Tuning an antibody against a Paenibacillus FeS cluster biogenesis protein

One lysine stands out at this binding site, reaching from a loop of the target into a cluster of acidic and aromatic antibody side chains. The target is an FeS cluster biogenesis domain-containing protein from Paenibacillus, and the binder is an antibody Fv with a heavy and a light chain. All structures and binding effects described here come from computer prediction, not laboratory measurement.

Target sequence: MMIQLTEAAEQKLKGKLSNSPGVIRLIHDSEGCGCVMSAVPGLEIIEQPGENDVALDTKASYPIYMSRNHEVFFEEALMLDLNSSGLHFRLSSTGQTYSTNVKLVDRRLKA

Starting design: VH: DVQLQESGPSLVKPSQTLSLTCSVTGDSITSGRWSWIRKFPGNRLEYMGYVHYDGTAYYNPSLKSRISITRDTSKNQYYLDLNSVTTEDTATYYCANRNFRYWGQGTLVTVSA VL: DIVLTQSPATLSVTPGNSVSLSCRASQSVFEFLHWYQQKSHESPRLLIKFADFLLSGIPSRFSGSGSGTDFTLSINSVETEDFGMYFCQQRVILPLTFGGGTKLEIK

Here is the predicted structure of the unmutated complex.
Amino acid sequence: MMIQLTEAAEQKLKGKLSNSPGVIRLIHDSEGCGCVMSAVPGLEIIEQPGENDVALDTKASYPIYMSRNHEVFFEEALMLDLNSSGLHFRLSSTGQTYSTNVKLVDRRLKA
Amino acid sequence: DVQLQESGPSLVKPSQTLSLTCSVTGDSITSGRWSWIRKFPGNRLEYMGYVHYDGTAYYNPSLKSRISITRDTSKNQYYLDLNSVTTEDTATYYCANRNFRYWGQGTLVTVSA
Amino acid sequence: DIVLTQSPATLSVTPGNSVSLSCRASQSVFEFLHWYQQKSHESPRLLIKFADFLLSGIPSRFSGSGSGTDFTLSINSVETEDFGMYFCQQRVILPLTFGGGTKLEIK
Repeated sequence: MMIQLTEAAEQKLKGKLSNSPGVIRLIHDSEGCGCVMSAVPGLEIIEQPGENDVALDTKASYPIYMSRNHEVFFEEALMLDLNSSGLHFRLSSTGQTYSTNVKLVDRRLKA
Repeated sequence: DVQLQESGPSLVKPSQTLSLTCSVTGDSITSGRWSWIRKFPGNRLEYMGYVHYDGTAYYNPSLKSRISITRDTSKNQYYLDLNSVTTEDTATYYCANRNFRYWGQGTLVTVSA
Repeated sequence: DIVLTQSPATLSVTPGNSVSLSCRASQSVFEFLHWYQQKSHESPRLLIKFADFLLSGIPSRFSGSGSGTDFTLSINSVETEDFGMYFCQQRVILPLTFGGGTKLEIK
């Protein structure tokens, strides 16, 4: 499974990683405020990949992972851009747009 | 240190089923997608399909109902069955992992009366 | 299906010279175009992923460029170990497809 980032998306994620250790994880099931159970894509920053995380094939300068349990929800070739507002992300494949409002949540512990 | 190795007969008669095994060491087939590719005489490569870790499969429409790709996670193996073969199915058959970084050595299968 | 057309079919070169191999797609494959080398009696070897990303362990004389429909593999100062077949592959639309190949041969 592959993911291509536009330069804008790559730079925004790199800025959110900052100088702290961390990796990017793409997820398929997120909880919004109010604990809504919906099947939407999301992005996380985590300290390190877990046992069930698999690396996506990418040329980004930092690792991008996904839980192997979520692989079935995505096509083989993924594209990540900033959305029209520039605040969140647009995740698509060549055949569909999964979401234009993919949010990034930093799950790393505070110092 | 991921290794894939094809095994099976090198000669199959027309109208029979071609059956191959890919044995995987150094990685688990419970993750990702596992592919079959063949190379015809004359160096044409054809992607045949894959099996996903959950047992679902994709087949190239050019092979239609002739192809089946299955797996056995307890043996860390996946399989190719190609039914009703003709001499046009003579090729070197490869197995490969999901990002095509690791390939088996290939096995030549000749379909001949 | 996406058709990948490689040219030339055969490229004869004296070692030390540089060459460029072309791959053209029948529709956009974005940057999801990959290059392989296959020597006689060997399996394909992935050289370049995502059009221009050179894999670790591949000599720096190899490079790739292009996006959309037009792609190039370049070999600067060809060495004798570089002779063999070169294939492009797209992974954006199933079925995955390969180009017809370019044979790189001496002289």

Numbering is sequential along each chain, with no antibody scheme applied. The lysine is target Lys59. At the start, the light chain covers it along with target Met2, Gln4, Asp57, Met79 and Thr94, while the heavy chain reaches target Arg68 and Glu76. Each trial is compared with the reference, meaning the best design so far.

1. Q: Is predicted binding worse or better with heavy S31E/light F30L? A: Neither; it is about the same, and the reference stays. Light Phe30, in CDR-L1, rests against target Met79 and Thr94, and the smaller leucine keeps only Thr94. In CDR-H1, heavy Ser31 grazes target Val54 and Arg68, while glutamate brushes Arg68 without forming a salt bridge. The ring's contact with Met79 seems dispensable, unless the two mutations offset each other.

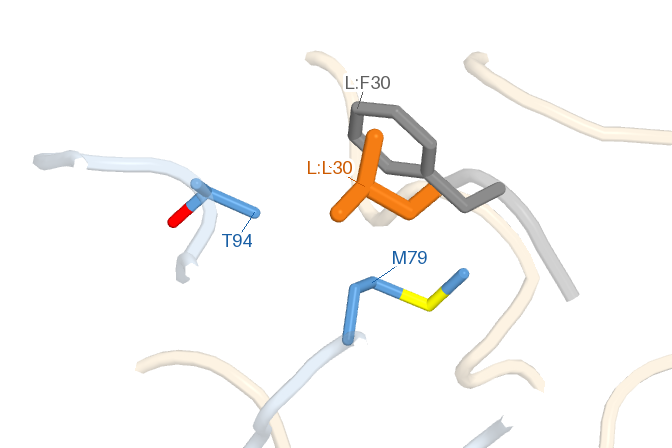
Light F30L beside target Met79 and Thr94, with the old side chain in gray, the new one in orange and target residues in blue. Each close-up shows one of several predicted models, with close polar atoms joined by dashes; the text counts only contacts that most of the models share.

2. Q: Is the heavy T30K/light D52L variant predicted to be the better binder? A: No, it is predicted to be far worse and is dropped. In the reference, heavy Thr30 in CDR-H1 hydrogen-bonds to target Arg68, and light Asp52 in CDR-L2 forms a salt bridge with target Lys59. The variant has no reliable modelled pose. Lysine could repel the arginine, and leucine cannot pair with a charge, so either might be responsible.

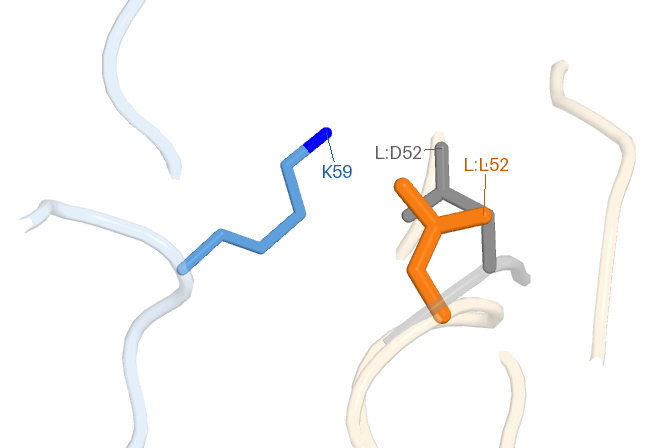
Light D52L beside target Lys59.

3. Q: What is the predicted effect of heavy S31A/light F50S on binding? A: Strongly negative, so the reference stands. Light Phe50, in CDR-L2, lies against target Met2, Asp57, Thr58 and Lys59, whereas heavy Ser31 only skims the target. The variant cannot be placed with confidence. Losing the broad ring is the likelier cause, though this pair does not isolate it.

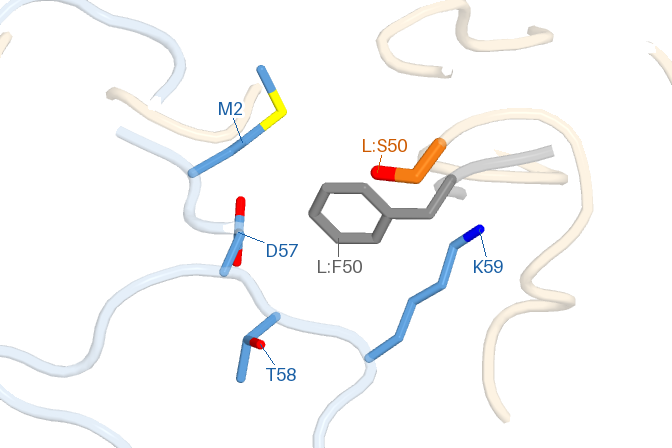
Light F50S with target Met2, Asp57, Thr58 and Lys59.

4. Q: Would heavy H52L/Y53F be worth keeping? A: Yes, predicted binding improves, and this becomes the reference. Both positions are in CDR-H2. Heavy Phe53 still leans on target Arg68 but lacks the tyrosine's hydrogen bond to its backbone. Heavy His52 grazes target Glu71 and Val72, and leucine brushes Glu71. Elsewhere, heavy Arg98 gains contact with target Val54, and light Glu31 loses its salt bridge to target Lys59. A less polar loop may sit better here, but the contacts do not clearly explain the gain.

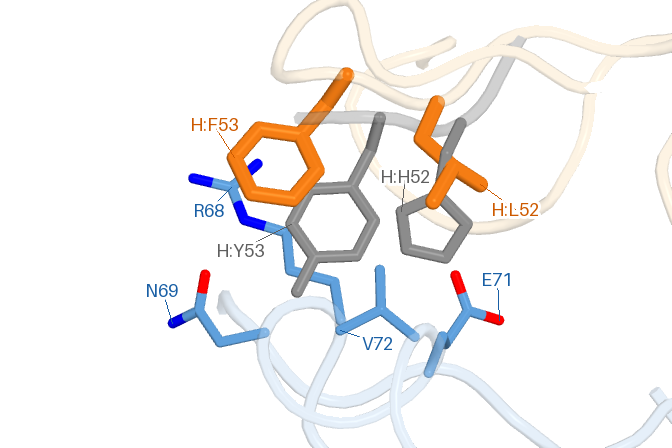
Heavy H52L/Y53F near target Arg68, Asn69, Glu71 and Val72, with the old binder laid onto the new pose.

5. Q: Does light E31D bring stronger predicted binding than the reference? A: Yes, and it is carried forward. In CDR-L1, light Glu31 hydrogen-bonds to target Gln4 and lies against it. Aspartate gives up that packing, keeps the hydrogen bond and restores the salt bridge to target Lys59. The shorter, less flexible side chain probably holds its charge where it can serve both partners.

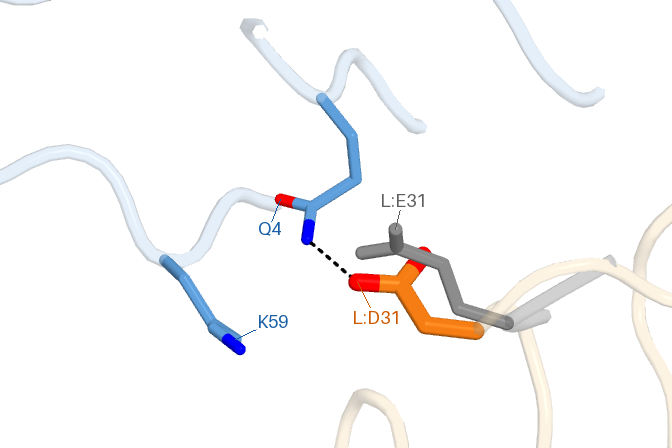
Light E31D with target Gln4 and Lys59.

6. Q: Is light I93T a favourable change for predicted binding? A: It is roughly neutral and is not kept. Either side chain at this CDR-L3 position only grazes target Thr94, which may be why polarity matters little. Light Lys49 gains a hydrogen bond to the backbone of target Thr58, and light Arg91 a salt bridge to target Glu76, without a clear benefit.

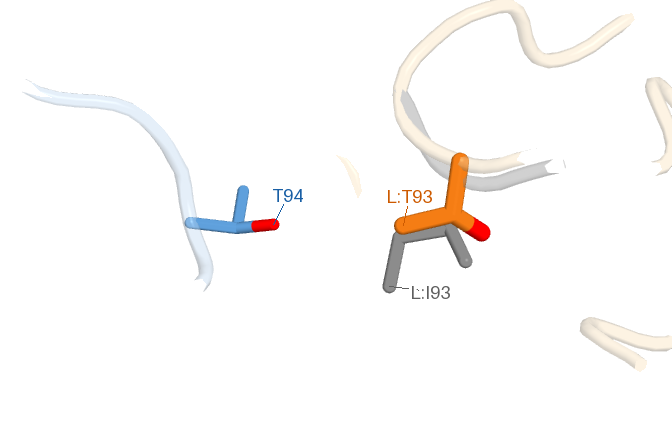
Light I93T beside target Thr94.

7. Q: Is predicted binding worse or better with heavy T56A/light F32V? A: Far worse, and both are discarded. Light Phe32, in CDR-L1, spans target Met2, Gln4, Ala77 and Met79, a largely nonpolar patch. Heavy Thr56, in CDR-H2, merely brushes target Val72. No dependable pose emerges for the variant, plausibly because valine is too short to cover the patch.

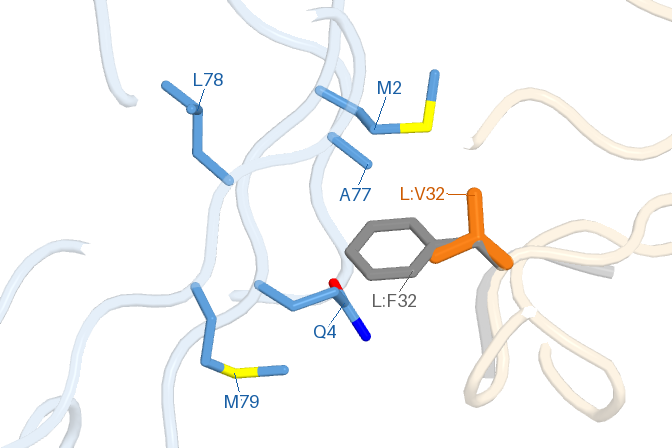
Light F32V with target Met2, Gln4, Ala77, Leu78 and Met79.

8. Q: Is the heavy S31N/light V92I variant predicted to be the better binder? A: Yes, and it becomes the reference. Heavy Asn31 settles against target Val54, which serine only skims. In CDR-L3, light Ile92 keeps valine's contact with target Thr94 but loses target Ala77. Heavy Thr30 trades a backbone hydrogen bond to target Arg68 for packing, and the light Lys49 and Arg91 bonds seen in trial 6 reappear. Slightly larger side chains may fit more snugly, though neither mutation can be credited alone.

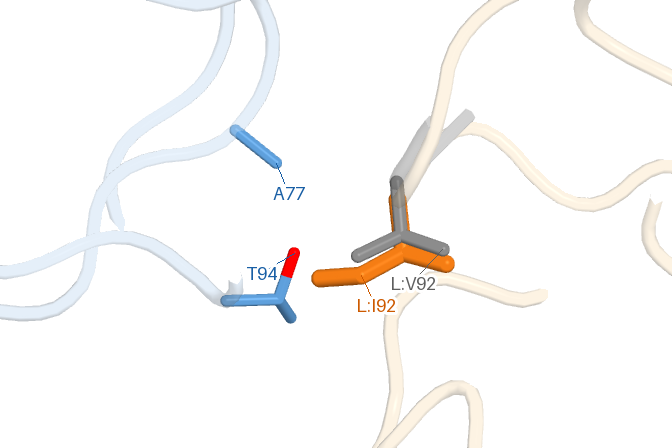
Light V92I with target Ala77 and Thr94.

9. Q: What is the predicted effect of heavy N31S/N99S on binding? A: Strongly negative; the reference is retained. Heavy Ser31 only grazes target Val54, and heavy Ser99 in CDR-H3 only grazes target Asp57, where the asparagines fit closely. Heavy Arg98 shifts from target Val54 to Met1, and light Lys49 loses its hydrogen bond to target Thr58. Despite some new contacts, shortening both side chains appears to loosen the fit.

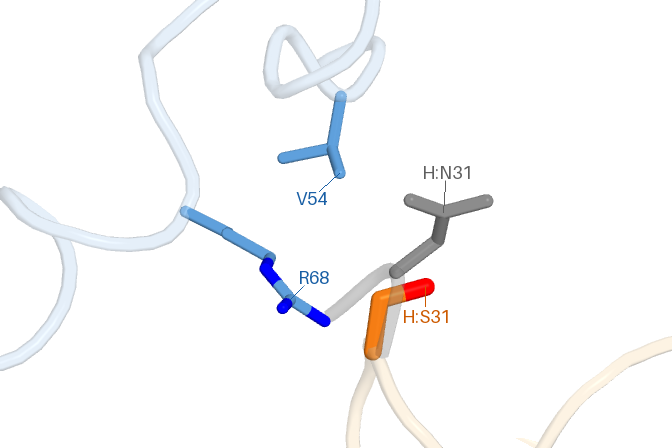
Heavy N31S near target Val54 and Arg68.

10. Q: Would heavy N31S/light I93T be worth keeping? A: No, predicted binding declines. Heavy Ser31 again loses close contact with target Val54, while light Thr93 brushes target Thr94 as isoleucine does. Heavy Thr30, Arg98 and Asn99 also lose their packing. Because light I93T alone is about neutral on an earlier reference, the loss of heavy Asn31 is the likelier cause.

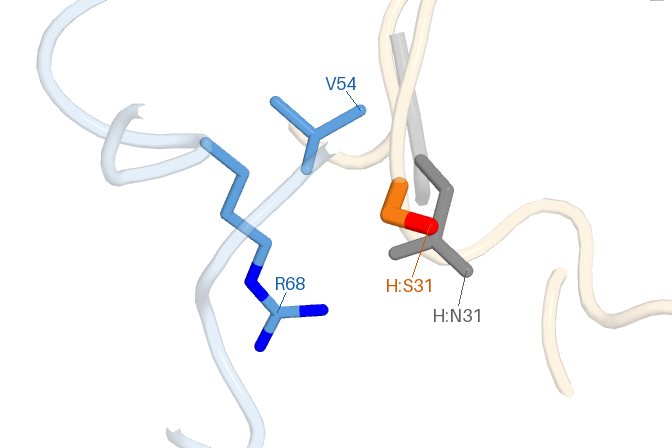
Heavy N31S with target Val54 and Arg68.

11. Q: Does heavy G32S/light D31Y bring stronger predicted binding than the reference? A: No, it is predicted to be much weaker and is dropped. Light Tyr31 lies against target Gln4 but loses aspartate's hydrogen bond there and its salt bridge to target Lys59. In CDR-H1, heavy Gly32 skims target Val54 and Glu71, while serine makes no lasting contact. Neighbouring heavy Asn31 loses target Val54, and heavy Arg33 loses its hydrogen bond to the backbone of target Phe74. Both the missing charge and a disturbed heavy loop could contribute.

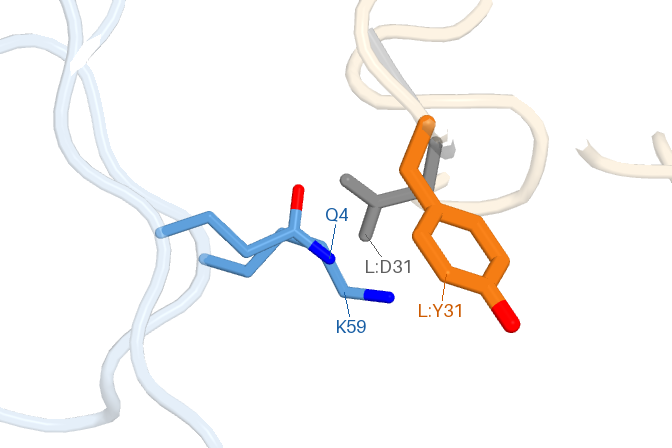
Light D31Y with target Gln4 and Lys59.

12. Q: Is light F50N a favourable change for predicted binding? A: No, it is unfavourable, so phenylalanine stays. The ring touches target Met2, Gln4, Asp57, Thr58 and Lys59, and asparagine retains only Lys59. Light His34 gains contact with target Met2 and light Asp31 with target Gln4, but this does not compensate. As a single mutation, it supports the idea that this position needs a broad side chain.

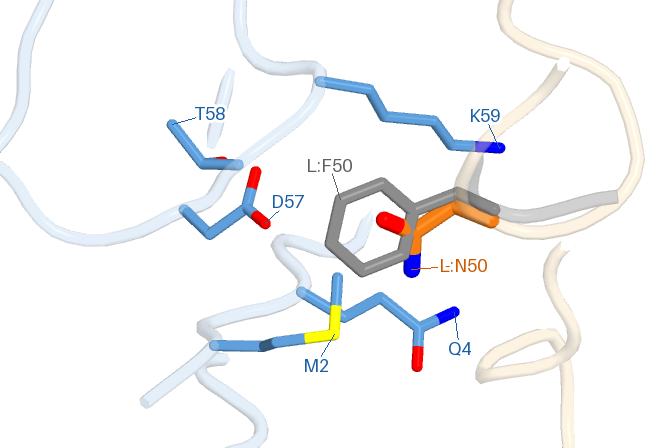
Light F50N with target Met2, Gln4, Asp57, Thr58 and Lys59.

13. Q: Is predicted binding worse or better with heavy R98S/light L33F? A: Neither; it barely changes, and the reference stays. In CDR-H3, heavy Arg98 rests on target Val54, whereas serine only brushes target Met1. Light position 33, in CDR-L1, has no steady contact with either side chain. The arginine's packing apparently contributes little.

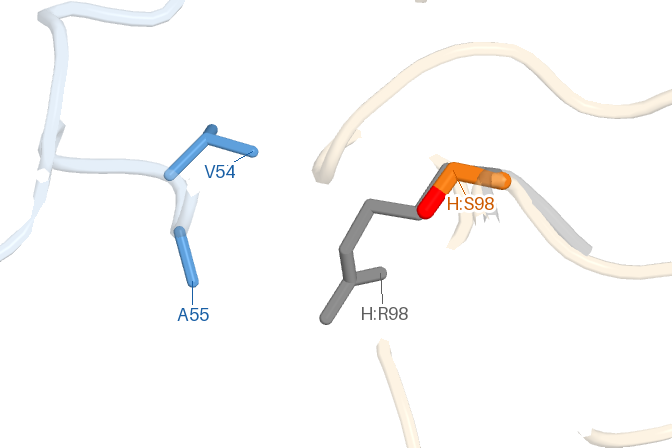
Heavy R98S near target Val54 and Ala55.

14. Q: Is the light D31E/F32L variant predicted to be the better binder? A: No, it is predicted to be far worse and is set aside. Light Glu31 keeps the hydrogen bond to target Gln4 but loses the salt bridge to target Lys59. Light Leu32 reaches target Met2 and Gln4 but not Ala77 or Met79. Light Lys49 also loses its hydrogen bond to target Thr58. Undoing the gain of trial 5 probably explains part of the drop, and the smaller hydrophobic side chain may add to it.

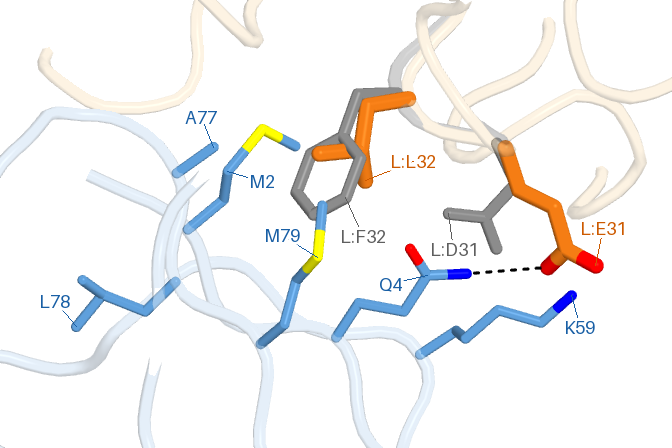
Light D31E/F32L with target Met2, Gln4, Lys59, Ala77, Leu78 and Met79.

15. Q: What is the predicted effect of heavy F53I/light I92L on binding? A: About neutral, so neither is adopted. Heavy Ile53 still leans on target Arg68, and light Leu92 on target Thr94. Heavy Arg33 gains packing with target Glu76, while light Phe30 loses target Thr94. Both mutated positions seem to accept more than one nonpolar shape.

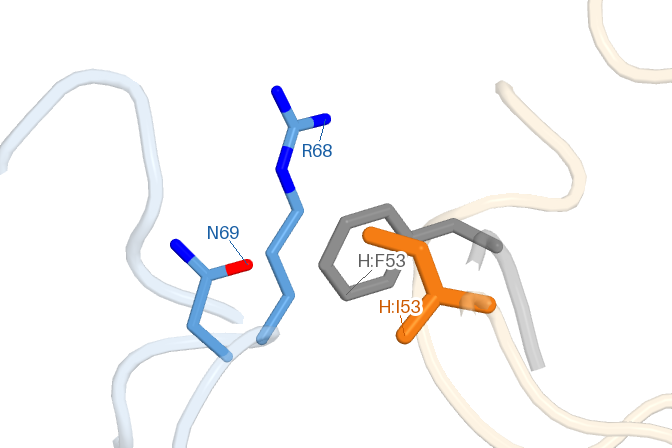
Heavy F53I near target Arg68 and Asn69.

The best design overall is the one from trial 8, carrying heavy S31N/H52L/Y53F and light E31D/V92I. It is predicted to bind far better than the start, and its interface is modelled with confidence.

Final design: VH: DVQLQESGPSLVKPSQTLSLTCSVTGDSITNGRWSWIRKFPGNRLEYMGYVLFDGTAYYNPSLKSRISITRDTSKNQYYLDLNSVTTEDTATYYCANRNFRYWGQGTLVTVSA VL: DIVLTQSPATLSVTPGNSVSLSCRASQSVFDFLHWYQQKSHESPRLLIKFADFLLSGIPSRFSGSGSGTDFTLSINSVETEDFGMYFCQQRIILPLTFGGGTKLEIK

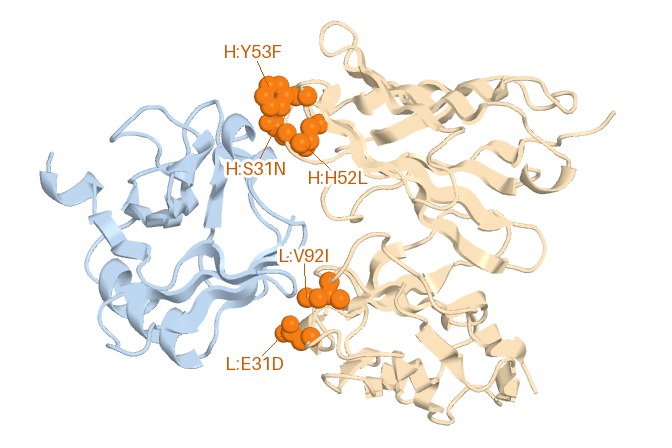
The whole final complex, with the target in pale blue, the binder in pale orange and side chains that differ from the start as orange spheres.

The predictions favor broad aromatic cover around target Met2, supplied by light Phe50 and probably light Phe32. They also favor short acidic side chains near target Lys59: light Asp31, which also bonds to target Gln4, and, less certainly, light Asp52. Light Lys49 and Arg91 pair with target Asp57, and heavy Arg33 with target Glu71 and Glu76, although no trial changes these residues.

On the heavy chain, the predictions lean toward Asn31 against target Val54, Asn99 against target Asp57, Thr30 beside target Arg68, and nonpolar residues at 52 and 53. Light positions 30, 92 and 93 and heavy positions 53 and 98 appear more forgiving. The changes to avoid are shrinking the rings at light 32 and 50, removing the acids around target Lys59, trimming the heavy asparagines to serine and, possibly, placing a positive charge beside target Arg68.